Nanobody replacements against a cyanobacterial VapC toxin

The surface covered by this nanobody was a mostly helical patch, with adjoining loops and a strand, on a type II toxin-antitoxin system VapC family toxin from Cyanophyceae. All structures here were computed, and every verdict on binding is a prediction drawn from a modelled interface rather than a measurement.

Target sequence: MPRYILDTDHISLLLGGHQPTRDRVFQSLSDCQITVISVQEVFNGWTGRLGSNNERIAVYERLYITTQLFQRITIVNYDEVADQVYQQIIQANSNLAKRRIENDIRIAAIALANQATIVTRNYRDFNLVPGLQIEDWSL

Starting nanobody: DVQLQASGGGSVQAGGSLRLSCVASQNTFNFYLIGWYRQVPGSQRERVALIYLELIIYAGSVEGRFTISRDNAKNSIYLQMNNLKPEDSAVYYCRAQSKGTYWGQGTQVTVSS

Residues are numbered sequentially along each chain, not by an antibody scheme. At the start, the nanobody's CDR2 lay across the target's helical Val81, Gln84, Val85, Gln88, Ile89 and Leu112, and reached Pro130 in a loop. CDR1 touched Leu112, Pro130 and Gly131, while CDR3 met Gln115, Gly131 and Gln133. Each variant carried one replacement in the nanobody and was compared with the parent, meaning the best design up to that point.

1. The replacement p.Arg95Gln, in CDR3, scored above the starting design and became the parent. Arginine had rested against the target's Gln115, and glutamine did the same. The contacts therefore did not explain the gain, although a shorter, uncharged side chain may have been easier to accommodate beside a neutral polar partner.

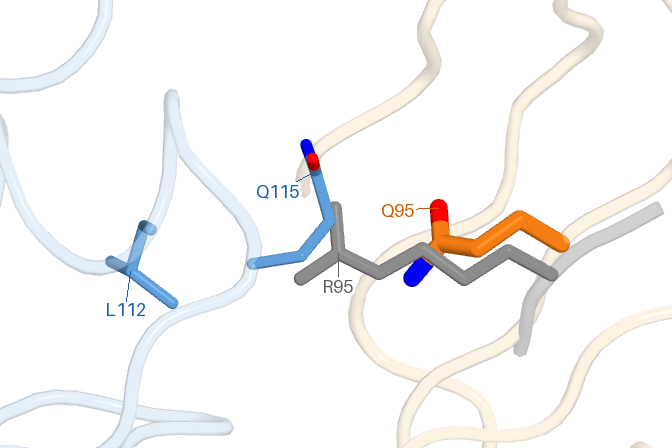
The p.Arg95Gln replacement near target Leu112 and Gln115, with the old side chain in gray, the new one in orange and target residues in blue. Dashes in these pictures mark polar contacts in a single prediction; the description keeps to bonds found in a majority of the models.

2. In CDR2, p.Tyr52Ile was predicted to be strongly deleterious. The tyrosine had touched the target's Val85, Gln88, Ile89, Leu112 and Pro130, and had hydrogen-bonded to the Pro130 backbone. With isoleucine, no reliable binding arrangement emerged. Isoleucine is hydrophobic too, but it has neither the broad ring nor the hydroxyl, and it probably could not span this patch.

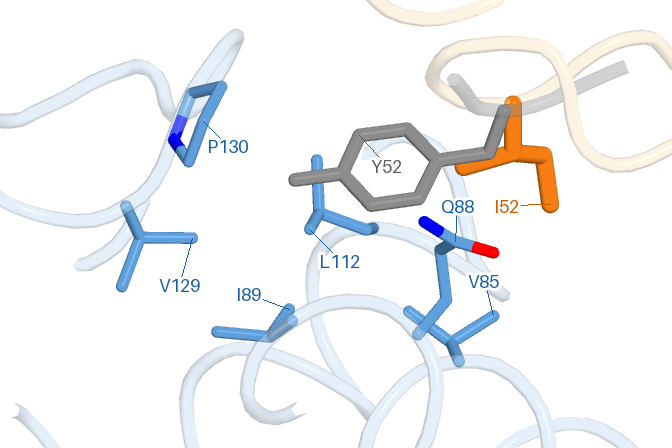
The p.Tyr52Ile variant laid onto the parent's pose, with target Val85, Gln88, Ile89, Leu112, Val129 and Pro130.

3. The variant with p.Leu55Ser, also in CDR2, scored far below the parent. Leucine had lain against the target's Gln84, Val85 and Gln88, with a backbone hydrogen bond to Gln88. Serine touched and hydrogen-bonded to Gln88 alone, while the nanobody's Thr101 picked up a contact with Gln115. A small polar group was apparently a poor substitute for nonpolar bulk on this helix.

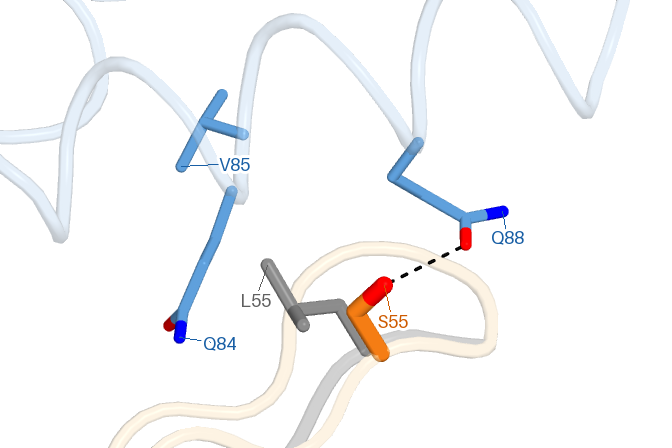
The p.Leu55Ser replacement beside target Gln84, Val85 and Gln88.

4. For p.Leu33Ala, in CDR1, the prediction was strongly deleterious. The leucine had met the target's Leu112, and with alanine the nanobody could no longer be placed with confidence. Trimming it to a methyl group may have opened a gap between hydrophobic surfaces or removed support for neighbouring nanobody residues.

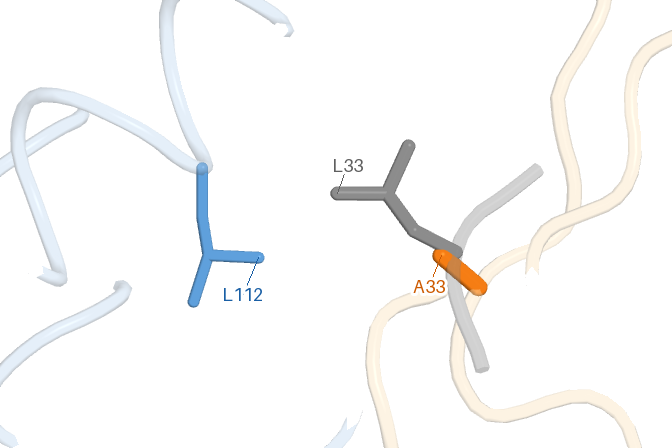
The p.Leu33Ala replacement opposite target Leu112.

5. Back in CDR2, p.Leu53Arg scored far below the parent. Leucine had nestled against the target's Gln88 and Pro130, whereas the arginine variant yielded no dependable model of the complex. Neither target residue offers a negative charge, so a long, positively charged side chain was plausibly a mismatch in both size and chemistry.

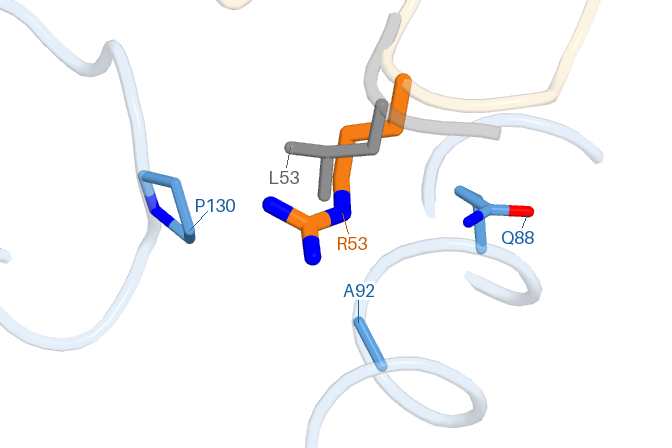
The p.Leu53Arg replacement with target Gln88, Ala92 and Pro130.

6. Next door, p.Glu54Lys was predicted to be beneficial and was carried forward. Glutamate had only grazed the target's Gln88, and lysine was just as peripheral. The charge reversal may have altered longer-range electrostatics or the preferred shape of CDR2, but no direct contact accounted for the result.

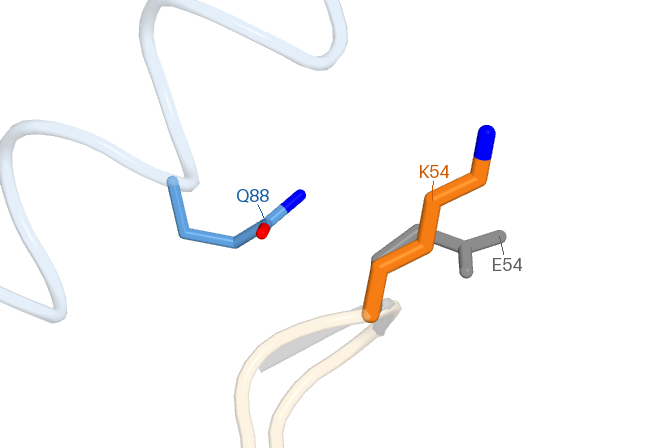
The p.Glu54Lys replacement near target Gln88.

7. With p.Leu53Tyr, the design scored far below its parent. Tyrosine retained leucine's contacts with the target's Gln88 and Pro130 and also reached Ala92. Its nanobody neighbours fared less well: Tyr52 stopped resting on Pro130, and Leu55 lost its backbone hydrogen bond to Gln88. The larger ring seemed to gain its extra contact by disturbing the rest of the loop.

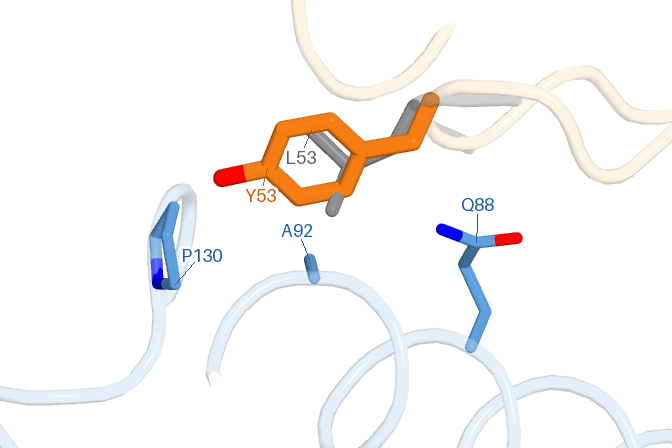
The p.Leu53Tyr replacement among target Gln88, Ala92 and Pro130.

8. In CDR3, p.Thr101Ser scored above the parent and took its place. Threonine had brushed the target's Gln115 and Gln133. Serine, which keeps the hydroxyl but lacks the methyl group, brushed only Gln133, and the nanobody's Gln95 also lost its contact with Gln115. These losses offered no explanation for the gain, though a smaller residue might have let the loop settle more comfortably.

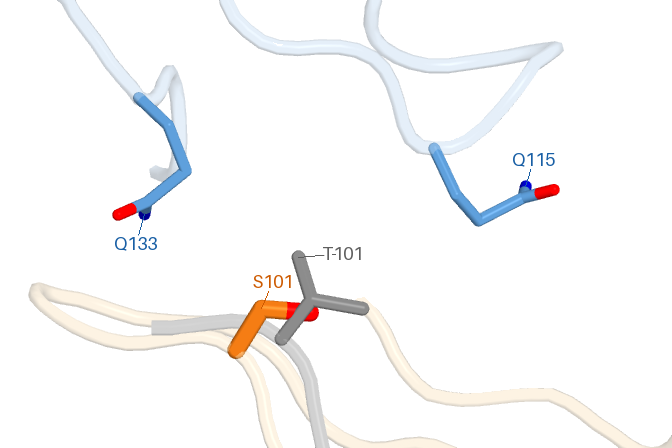
The p.Thr101Ser replacement near target Gln115 and Gln133.

9. The CDR2 replacement p.Leu53Ile was predicted to be neutral, so leucine stayed. Isoleucine made the same contacts with the target's Gln88 and Pro130, and the backbone of the nanobody's Lys54 gained a hydrogen bond to Gln88. Set beside arginine and tyrosine, this suggested that the position needed a medium-sized aliphatic side chain, with some freedom in its branching.

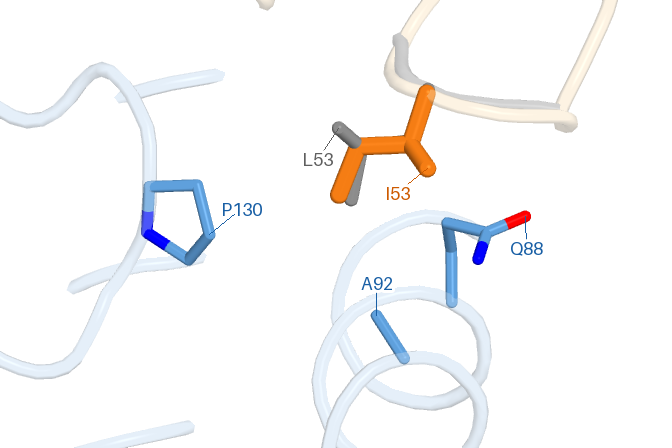
The p.Leu53Ile replacement with target Gln88, Ala92 and Pro130.

10. The prediction for p.Leu55Arg was strongly deleterious. Of leucine's partners on the target, Gln84, Val85 and Gln88, arginine kept only Gln88, and the backbone hydrogen bond disappeared. Elsewhere in the nanobody, framework Arg47 exchanged its hydrogen bond to the Ala113 backbone for a salt bridge with the target's Asp79 and a hydrogen bond to Asn114, while Ile57 reached Val85. The new interactions evidently did not compensate, and as with serine, a polar side chain seemed ill suited to position 55.

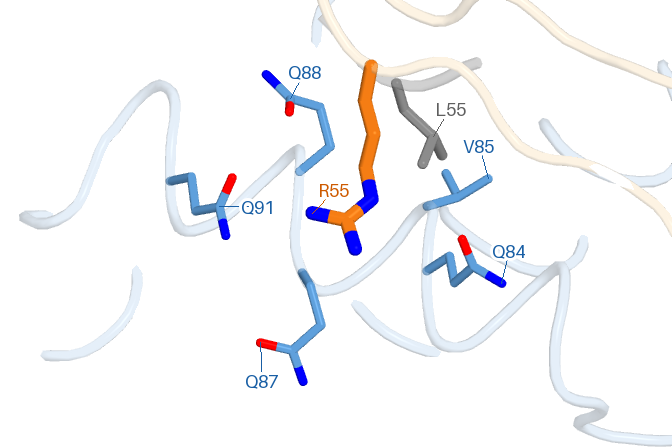
The p.Leu55Arg replacement alongside target Gln84, Val85, Gln87, Gln88 and Gln91.

11. Shortening a CDR3 side chain by one methylene, p.Gln97Asn scored above the parent and was retained. Both amides hydrogen-bonded to the backbone of the target's Gly131. Glutamine had leaned on Gln133, but asparagine lay against Gly131 itself, and the nanobody's Ser101 now sat against Gln133. The shorter amide probably allowed a closer fit while preserving the hydrogen bond.

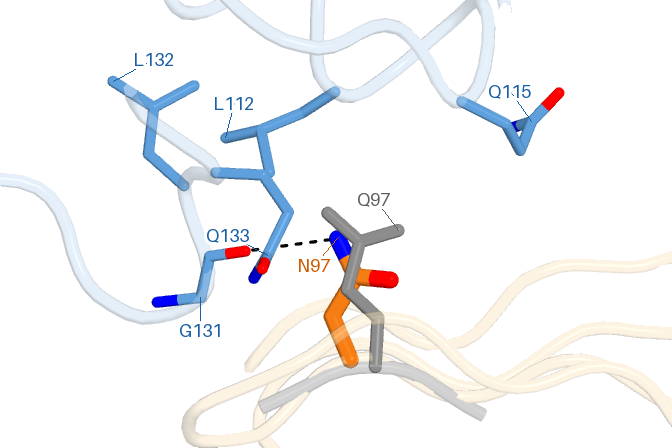
The p.Gln97Asn replacement with target Leu112, Gln115, Gly131, Leu132 and Gln133.

12. Further along CDR3, p.Ser101Asn was predicted to be deleterious. Serine had rested on the target's Gln133. Asparagine instead hydrogen-bonded to the Gln115 backbone, and the backbone of the nanobody's Gly100 bonded to Gln133. Additional hydrogen bonds need not help, since polar groups must give up water to form them. With serine preferred over both threonine and asparagine, small size appeared to matter here.

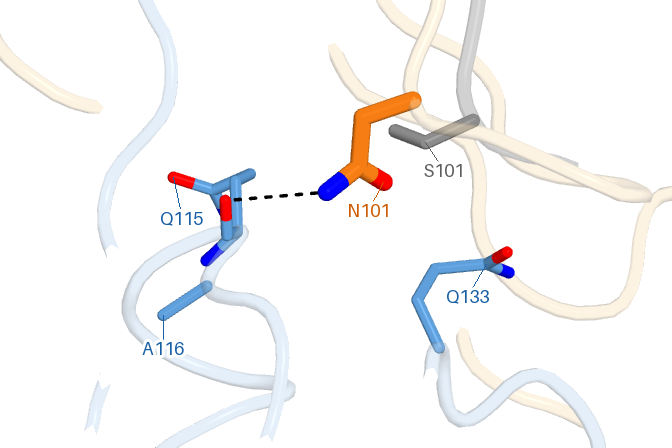
The p.Ser101Asn replacement near target Gln115, Ala116 and Gln133.

13. On the current parent, which now carried Asn97, p.Leu53Ile scored about level and was not adopted. Isoleucine again matched leucine's contacts with the target's Gln88 and Pro130, and the nanobody's Lys54 again gained a backbone hydrogen bond to Gln88. The two isomers thus looked interchangeable in both backgrounds.

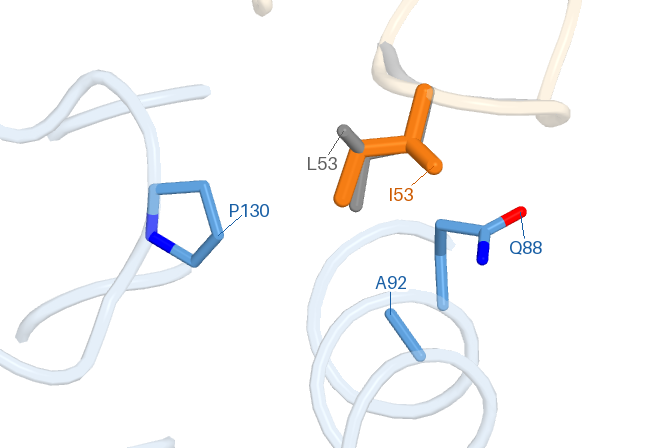
The p.Leu53Ile replacement in the Asn97 background, with target Gln88, Ala92 and Pro130.

14. The variant carrying p.Tyr52Leu scored far below the parent. Tyrosine had still been bridging the target's Val85, Gln88, Ile89, Leu112 and Pro130 and bonding to the Pro130 backbone, but leucine left the position of the nanobody uncertain. Hydrophobicity alone thus appeared insufficient. Because leucine and isoleucine each removed both ring and hydroxyl, the contributions of those two features could not be separated.

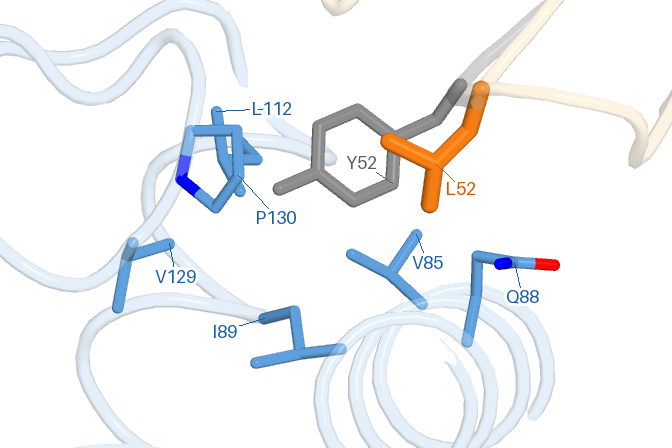
The p.Tyr52Leu variant laid onto the parent's pose, with target Val85, Gln88, Ile89, Leu112, Val129 and Pro130.

15. In CDR3, p.Ser98Gly was predicted to be neutral, leaving the parent unchanged. Serine had hydrogen-bonded through its backbone to the target's Gln133, whereas glycine merely skimmed Gly131 and Gln133. Neither that bond nor the serine side chain seemed to contribute much.

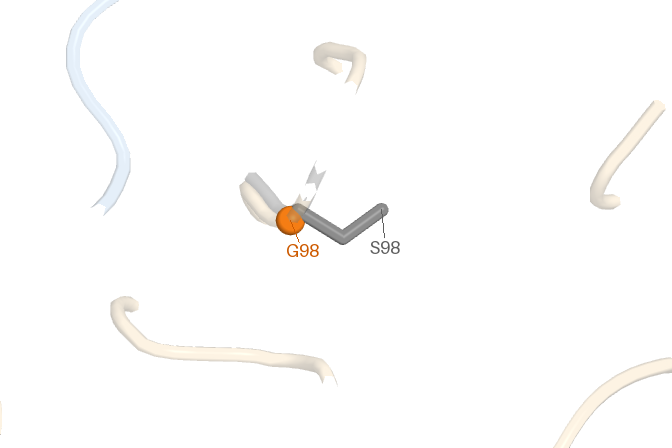
The p.Ser98Gly replacement, with no target residue close enough to be drawn.

16. With p.Leu55Val, the design scored roughly level with the parent, which was kept. Valine touched only the target's Gln88, giving up leucine's contacts with Gln84 and Val85 and its backbone hydrogen bond. The nanobody's Ser98 also lost its bond to Gln133. Serine and arginine had shed the same Gln84 and Val85 contacts and fared far worse, so nonpolar character probably mattered more at position 55 than those particular contacts did.

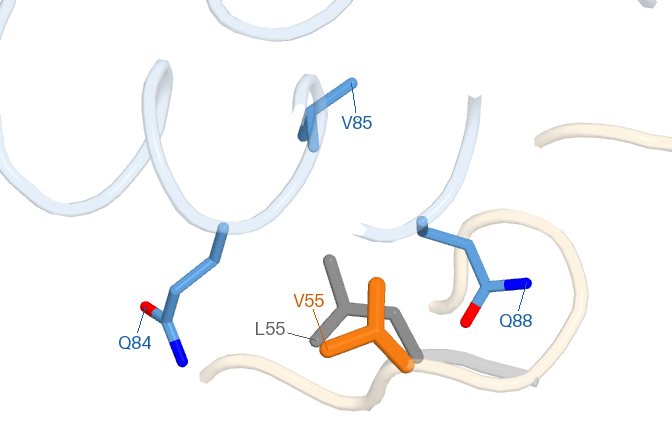
The p.Leu55Val replacement beside target Gln84, Val85 and Gln88.

The best design overall was variant 11, which combined p.Glu54Lys, p.Arg95Gln, p.Gln97Asn and p.Thr101Ser. It scored far above the starting nanobody, and its interface was predicted with confidence.

Final nanobody: DVQLQASGGGSVQAGGSLRLSCVASQNTFNFYLIGWYRQVPGSQRERVALIYLKLIIYAGSVEGRFTISRDNAKNSIYLQMNNLKPEDSAVYYCQANSKGSYWGQGTQVTVSS

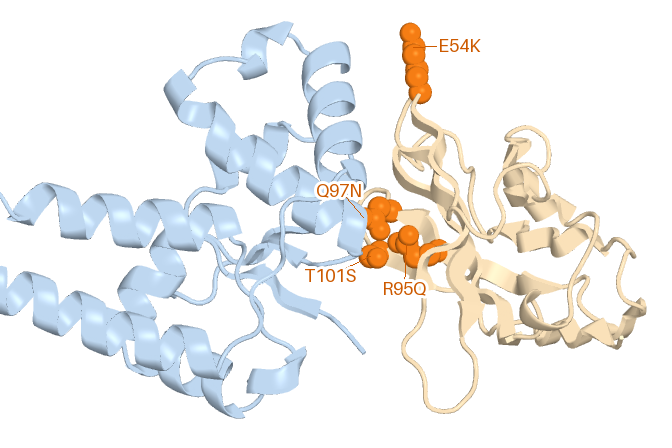
The whole final complex, with the target in pale blue, the nanobody in pale orange and the side chains that differ from the start as orange spheres.

What the predictions favored against this target was an intact, largely hydrophobic CDR2. At its centre was Tyr52, reaching from the target's helices to the Pro130 backbone, with leucine or isoleucine at position 53 and leucine or valine at 55. In CDR1, leucine was strongly preferred to alanine at 33, although it was not among the main contacts in the final model. The nanobody's Tyr32, Tyr37, Arg47, Ile57 and Trp103 also lined that interface but were never varied.

Around this core, the predictions favored lysine at 54 and shorter polar side chains in CDR3: glutamine at 95, asparagine at 97 to bond with the target's Gly131 backbone, and serine at 101 against Gln133. Position 98 accepted serine or glycine. The changes to avoid, by the same predictions, were aliphatic substitutes for Tyr52, trimming Leu33, large or charged residues at 53, polar residues at 55 and extra bulk at 101, even when they brought new contacts or hydrogen bonds.